# Interface replacements in a minibinder against a DUF4806 domain-containing protein

The binder covered a surface made of a loop and a neighbouring helix on a DUF4806 domain-containing protein from Aedini. The loop presented a phenylalanine among mostly polar residues, and the helix carried several positive charges. All structures here were computed, and the binding outcomes were derived from them rather than measured.

Target sequence: MFRSVPGFRFPLKTAEDIEDLERSARASATIRRQYIELLRKARRLVEKPSFAFLKLFSDASLLDYNYSGRCNFSGTQKKAMKDYKIFAECIVEAWGGESYSIEELRQYLCNAITLVNNRKRGARFRKNQRSTRGDKK

Starting binder, 64 residues: DEERLDDLSDAINKAADTGNYKKGLKSYKKMKKIIENSKNPEKYARKLKIFEEVVENIKKEQEQ

The two are predicted to dock like this:
């Protein structure tokens, strides 16, 4: 659990938490800097940037987001991560040394969303398999 | 099968965001097959067209 940004408990658990962090980081240079430092700390804990991102954002918090905001098949409107300072310029500033371009950031965010979706699909598969074996006597 | 269709659309949207025409097309073809084999394919015709356009736009953007 990371508590280095006042008023926020990481990993964020809901889309509302994400909206609150974005609003706070836009309103306060101090919050923005603290969040950037938290990104740097999370980055040091893991080998891959997508996993560092997911240390700070729970799967549940990200369900309503994708990179560009494209709707899914059901018509559920997604929020565009590319338009958020906390997912774009803050991550570039935190991780964007010689190794990270804006294109690489896009790929890492897309990969993070794919990991969330894969875990959701895997959990659904395992639940369905247990229901098939367990529900019928 | 709404969950499978949502998963495929997520894959198509990722393909569009990362410029991967081949993966987008593969996911679209699976979506099309599921819809054509459904009880009421015309219910989804508009949405299928939307995702066809998403995939074709990946190719057009790569040619720019």
């Amino acid at each position: 659990m990371f508590r280095s940004v006042p008023g926020f408990r990481f990993p964020l658990k809901t889309a509302e938490d994400i909206e609150d962090l974005e609003r706070s980081a836009r309103a306060s240079a101090t919050i923005r800097r603290q969040y950037i430092e938290l990104l740097r700390k999370a980055r040091r804990l893991v080998e891959k940037p997508s996993f560092a991102f997911l240390k700070l954002f729970s799967d549940a918090s990200l369900l309503d987001y994708n990179y560009s905001g494209r709707c899914n098949f059901s018509g559920t409107q997604k929020k565009a991560m590319k338009d958020y300072k906390i997912f774009a310029e803050c991550i570039v500033e935190a991780w964007g040394g010689e190794s990270y371009s804006i294109e690489e950031l896009r790929q890492y965010l897309c990969n993070a969303i794919t990991l969330v979706n894969n875990r959701k699909r895997g959990a659904r598969f395992r639940k369905n398999q247990r229901s098939t074996r367990g529900d019928k006597k | 099968d709404e969950e499978r269709l949502d998963d495929l659309s997520d894959a198509i949207n990722k393909a569009a965001d990362t410029g991967n025409y081949k993966k987008g097309l593969k996911s679209y073809k699976k979506m099309k097959k599921i819809i054509e084999n459904s009880k009421n394919p015309e219910k989804y015709a508009r949405k299928l067209k939307i995702f066809e356009e998403v995939v074709e736009n990946i190719k057009k953007e790569q040619e720019q």

The binder's first helix ran along both parts of the site, while side chains from all three of its helices gathered around target Phe73. Each candidate was made from, and compared with, the parent sequence, meaning the best design up to that point. Replacements always refer to the binder.

## L5M and D17I

Predicted affinity after L5M and D17I stood far below that of the parent sequence, and no reliable binding arrangement emerged. Binder Leu5 had rested against target Phe73. Binder Asp17 had touched target Tyr67, hydrogen-bonded to Ser68 and formed a salt bridge with Arg70, while its backbone bonded to Arg106. Isoleucine cannot supply those polar side-chain interactions, a plausible but unisolated cause.

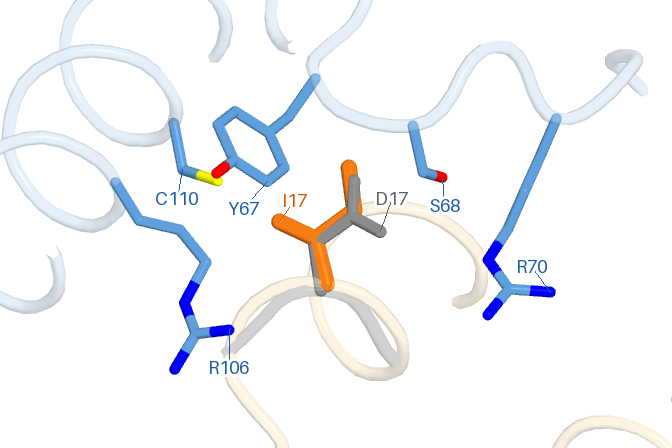
D17I overlaid on the parent's pose near target Tyr67, Ser68 and Arg70, with the old side chain gray, the new one orange and target residues blue. The close-ups each come from a single predicted structure, whose polar contacts are dashed; some don't hold up in repeat predictions, and the text doesn't count them.

## E3D and F51Y

With E3D and F51Y in place, the binder was predicted to underperform the parent sequence badly, and its placement became uncertain. Binder Glu3 had paired with target Arg124, and binder Phe51 had lain against target Phe73. Both replacements were conservative, one shortening an acid and one adding a hydroxyl, so the old contacts did not readily explain the drop.

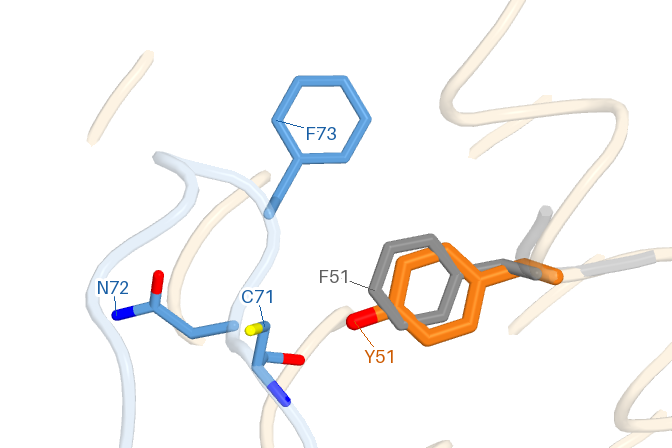
F51Y overlaid on the parent's pose near target Asn72 and Phe73.

## L5I and K47V

Relative to the parent sequence, L5I and K47V made the modelled interaction much weaker, leaving no dependable pose. Binder Leu5 and Lys47 had both touched target Phe73, and Lys47 had also hydrogen-bonded to its backbone. Isoleucine and valine branch close to the main chain and may have fitted poorly around the ring.

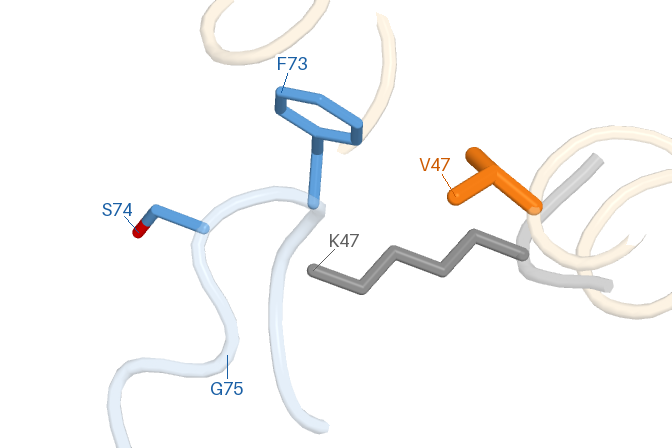
K47V beside target Phe73, Ser74 and Gly75.

## L5H and K47F

L5H and K47F were evaluated next and gave a far looser predicted binder, again without a trustworthy pose. Rings now replaced the flexible side chains that had flanked target Phe73. Aromatic groups can stack well, but this pair may have crowded the site.

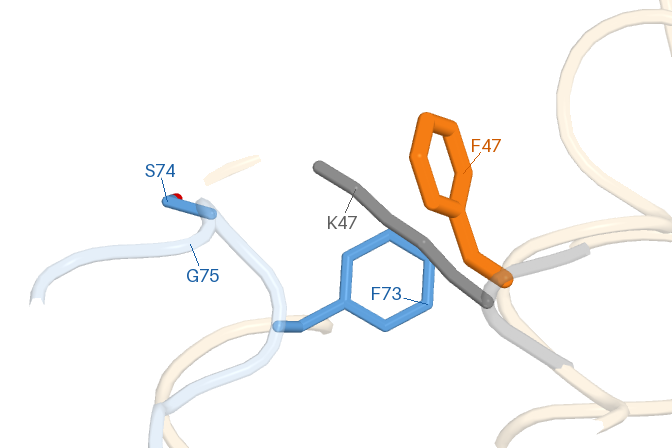
K47F overlaid on the parent's pose near target Phe73, Ser74 and Gly75.

## D6G and N13G

In predicted binding, D6G and N13G made the binder far inferior to the parent sequence, with no well-defined complex. Binder Asp6 had hydrogen-bonded to target Ser74, and binder Asn13 had touched target Arg70 and bonded to the Cys71 backbone. The glycines removed these side chains and may also have loosened the first helix.

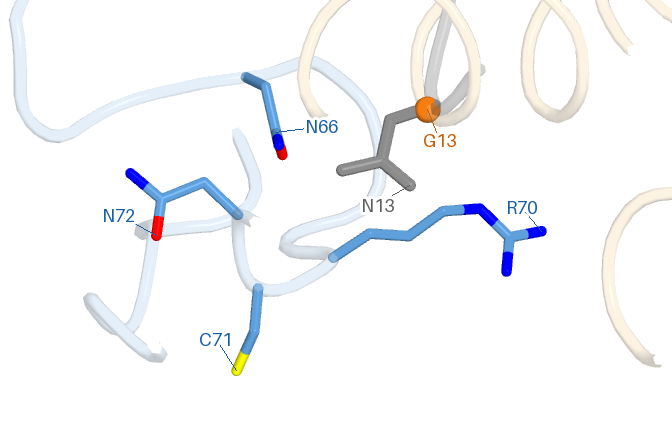
N13G overlaid on the parent's pose near target Arg70, Cys71 and Asn72.

## I35M and F51W

Computed affinity after I35M and F51W fell below that of the parent sequence. Binder Met35 touched target Phe73 as isoleucine had, and binder Trp51 kept its Phe73 contact while also reaching Asn72. The contacts did not explain the decline, but extra reach brought no net benefit.

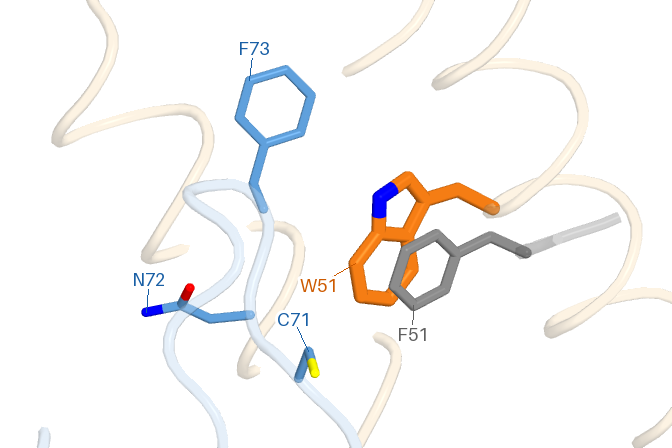
F51W beside target Cys71, Asn72 and Phe73.

## D17E and Y44E

With D17E and Y44E, the binder was expected to fall far short of the parent sequence and could not be placed reliably. Glutamate kept the charge at binder position 17, but its extra length may have misaligned it with target Ser68 and Arg70. Replacing binder Tyr44 also put an acid where a ring had met target Phe73.

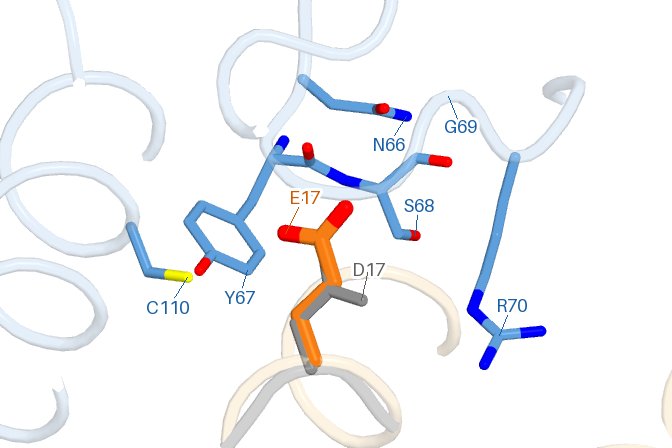
D17E overlaid on the parent's pose near target Tyr67, Ser68 and Arg70.

## N13D and K14L

N13D and K14L made the predicted interaction neither clearly stronger nor weaker, so the parent sequence stayed. Binder Asp13 gained a salt bridge with target Arg70 but gave up the Cys71 backbone bond. Binder Leu14 kept lysine's contacts with target Cys110 and Thr114 and added Ile113, but lost the hydrogen bonds to Asn111 and Thr114. Binder Ala16 also left Arg70. Gains and losses may have cancelled.

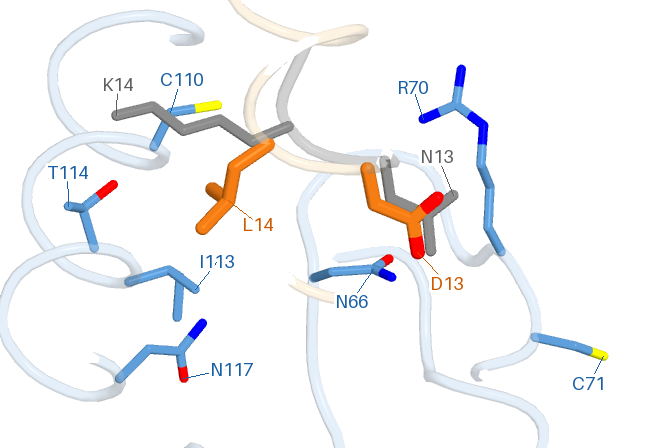
K14L and N13D with target Arg70, Cys71, Cys110, Ile113 and Thr114.

## S9G and K47G

Evaluating S9G and K47G yielded a looser modelled binder than the parent sequence. Binder Ser9 had nestled against target Asn72 and Phe73 and bonded to the Phe73 backbone, whereas Gly9 made no lasting contact. Gly47 only grazed Phe73, without lysine's backbone bond. Further away, binder Lys14 lost its Cys110 contact and its hydrogen bond to Thr114, suggesting a weaker hold on both parts of the site.

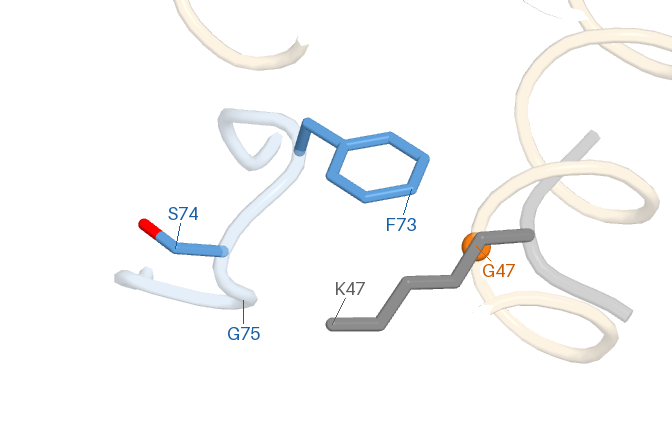
K47G beside target Phe73, Ser74 and Gly75.

## D6Y and D17E

For target binding, D6Y and D17E left the binder far inferior in the prediction, with its position unresolved. A bulky ring replaced the acid that had bonded to target Ser74, and the acid facing target Ser68 and Arg70 was lengthened again. Either could have disrupted the fit along the loop.

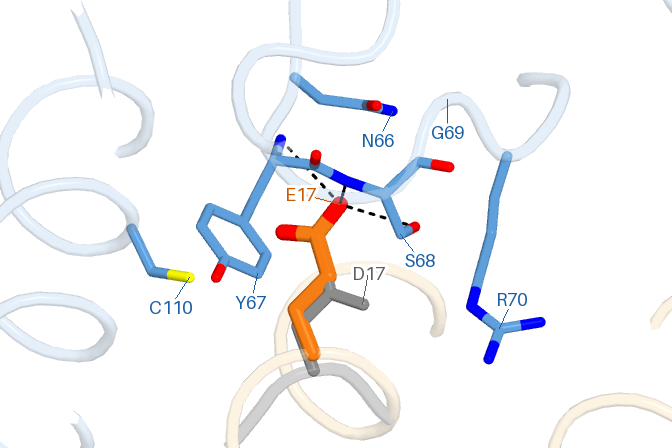
D17E beside target Tyr67, Ser68 and Arg70.

## S9D and K14P

Modelled affinity after S9D and K14P lay far below that of the parent sequence, and no convincing pose remained. Aspartate put a charge where the small binder Ser9 had fitted against target Phe73. Proline removed the lysine that had bonded to target Asn111 and Thr114, and probably distorted the first helix because it lacks a backbone amide hydrogen.

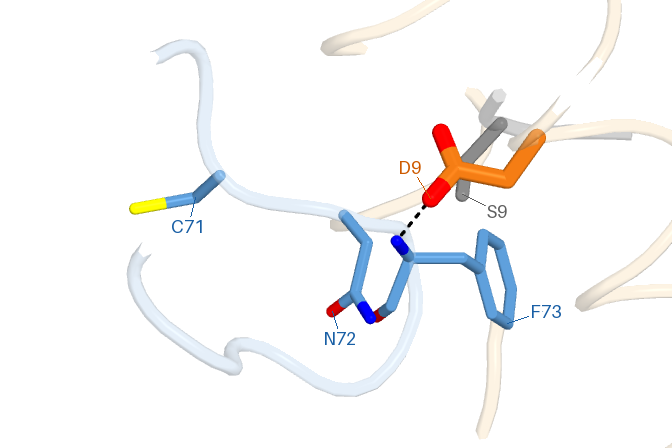
S9D beside target Cys71, Asn72 and Phe73.

## D17N and M31Y

Carrying D17N and M31Y, the binder was predicted to do much worse than the parent sequence and lacked a settled pose. Asparagine resembles aspartate in shape but cannot form its salt bridge with target Arg70. Tyrosine was also bulkier and stiffer than binder Met31, which had touched target Phe73. Their effects could not be separated.

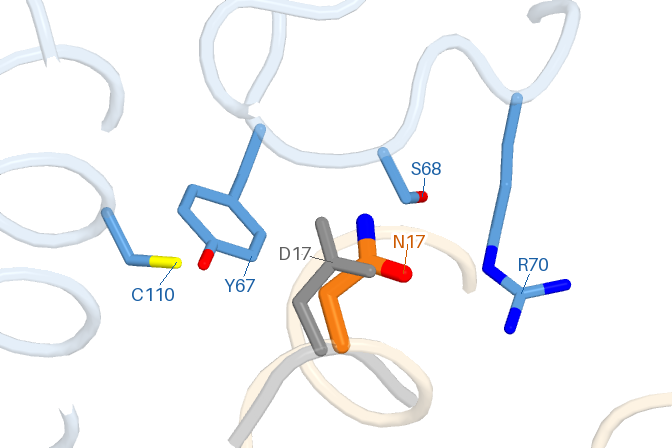
D17N overlaid on the parent's pose near target Tyr67, Ser68 and Arg70.

## D6F and N13I

Against the parent sequence, D6F and N13I greatly weakened the computed interaction, and the docking became unreliable. Neither hydrophobic side chain could replace the hydrogen bonds to target Ser74 and Cys71. As with the earlier glycine pair, this suggested that at least one of these positions needed a polar group.

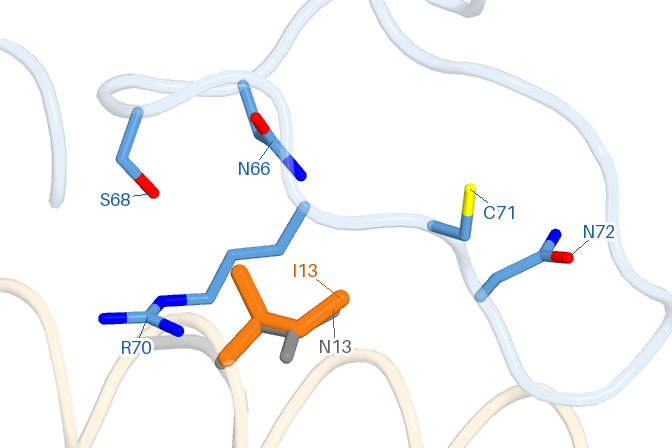
N13I overlaid on the parent's pose near target Arg70, Cys71 and Asn72.

## E3D and D7N

The candidate with E3D and D7N was predicted to bind about as tightly as the parent sequence, which was retained. Binder Asp3 kept the salt bridge with target Arg124, though not glutamate's packing. Binder Asn7 lost its bridge to Arg124 and only brushed Arg121. This edge seemed forgiving, which cast suspicion on F51Y in the earlier pairing with E3D.

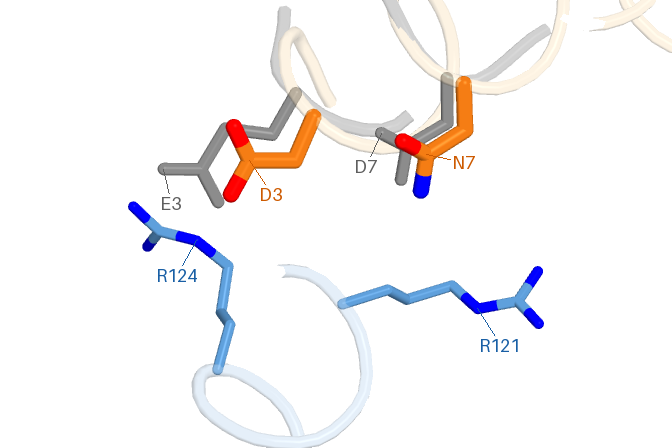
D7N and E3D with target Arg121 and Arg124.

## K14N and K47G

In terms of predicted binding, K14N and K47G made the binder far superior to the parent sequence, and both were carried forward. Binder Asn14 kept a hydrogen bond to target Thr114 but lost lysine's packing and its Asn111 bond. Gly47 again only skimmed target Phe73, while the backbone of binder Thr18 gained a bond to target Gln107.

These contacts hardly accounted for so large a gain. Removing positive charge near a basic surface may have helped, although K14L and K47G had brought no improvement with their earlier partners. The credit therefore belonged to the pair.

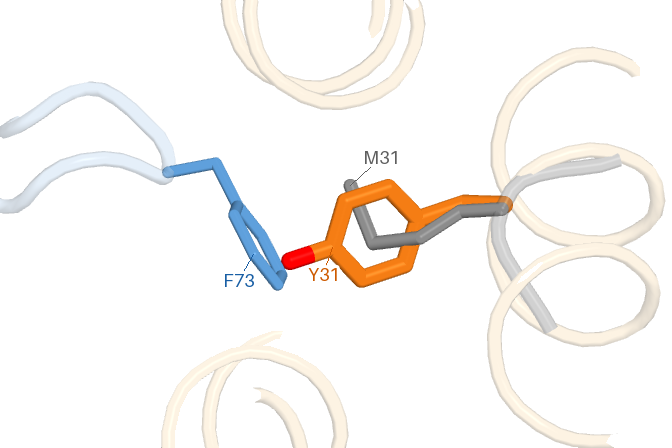

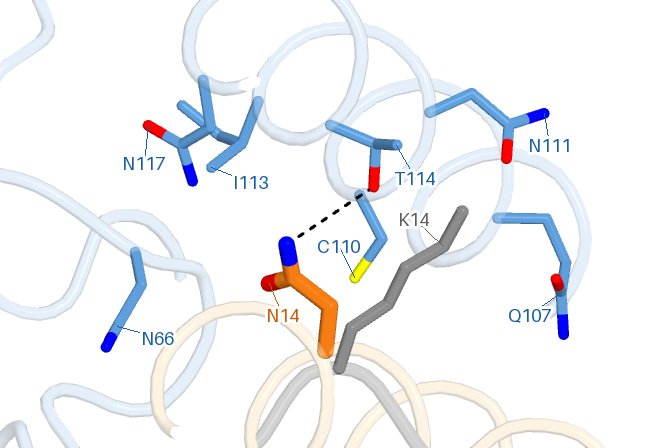

## T18S and F51H

Expected affinity after T18S and F51H stood below that of the new parent sequence. Binder Ser18 kept its backbone bond to target Gln107 and its Cys110 contact, but no longer packed against Gln107. Binder His51 touched target Phe73 but lost the Asn72 contact that Phe51 made in this parent. New contacts from binder Asp6 to the Phe73 backbone and from Asn14 to Cys110 did not compensate.

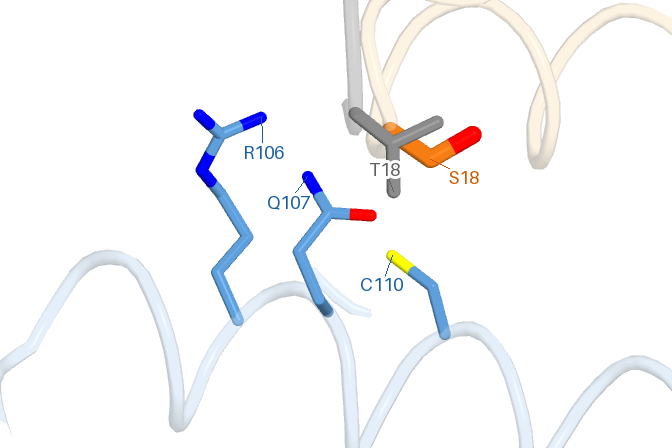
T18S beside target Arg106, Gln107 and Cys110.

## T18S and I50R

With T18S and I50R in place, the binder was predicted to outbind the parent sequence, and both were kept. Ser18 behaved as before, and binder Asn14 gained contact with target Ile113. Binder Ile50 had made no persistent contact, whereas the long Arg50 hydrogen-bonded to the backbone of target Asn72 and Phe73. These bonds plausibly drove the gain, though I50R was never tried alone.

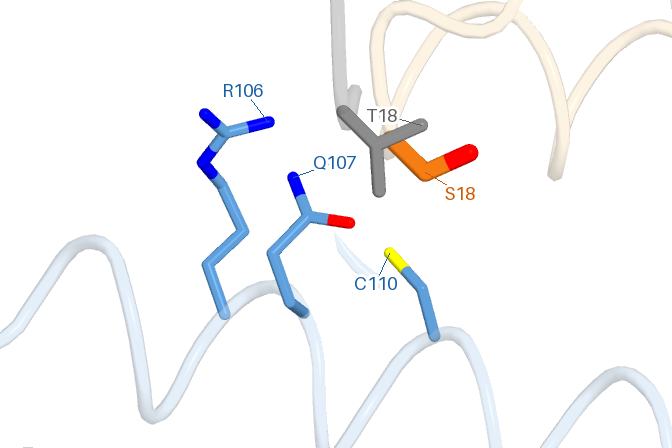
T18S beside target Arg106, Gln107 and Cys110.

## A11I and F51H

Relative to the updated parent sequence, A11I and F51H weakened the modelled interaction and were not kept. Binder Ile11 made only glancing contact with target Arg121, where alanine had made no steady contact, and His51 again lost Asn72. Binder Asp10 gained contact with target Asn117 and a salt bridge with Lys120, and Asp17 packed against Arg70. However, Asp6 lost its Ser74 bonds and Ser9 left Asn72, suggesting that the hold on the loop mattered more than the additions.

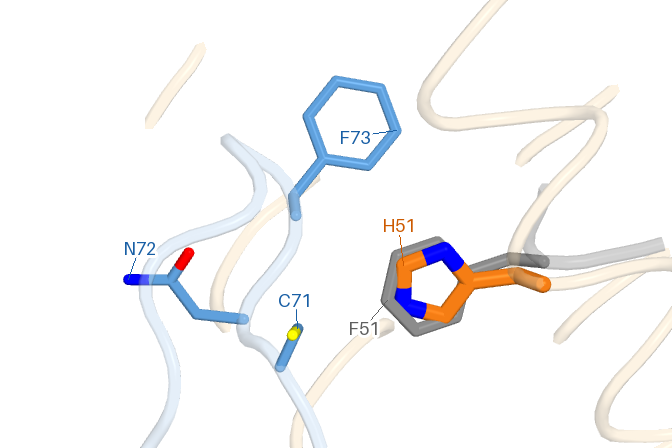
F51H beside target Cys71, Asn72 and Phe73.

## What the target wants from a binder

The best design combined K14N, T18S, K47G and I50R. It was predicted to bind far better than the start, with a confidently modelled interface.

Final sequence: DEERLDDLSDAINNAADSGNYKKGLKSYKKMKKIIENSKNPEKYARGLKRFEEVVENIKKEQEQ

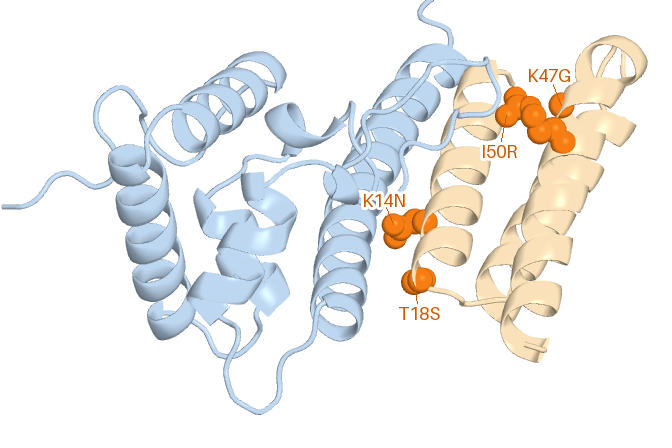
The whole final complex, with the target pale blue, the binder pale orange and side chains that differ from the start as orange spheres.

The predictions favored surrounding target Phe73 with binder Leu5, Met31, Ile35, Tyr44 and Phe51. Every candidate that altered this hydrophobic group fared worse, including those with tyrosine, tryptophan or histidine at position 51.

Along the target loop, they favored precisely placed polar side chains: Asp6 at Ser74, a small Ser9 at Phe73, Asn13 or possibly aspartate near Arg70 and Cys71, and Arg50 reaching the backbone of Asn72 and Phe73. Asp17 appeared to need both its charge and its short length for Ser68 and Arg70.

Against the target helix, they favored compact, neutral polar residues, with Asn14 at Thr114 and serine or threonine at position 18. Binder Lys47 was dispensable in the right combination, and the acids facing target Arg124 tolerated some change.

The predictions argued against glycine, proline or bulky hydrophobic groups at the first helix's loop-binding positions and against proline elsewhere in that helix. All replacements came in pairs, so these preferences for individual positions remain inferences.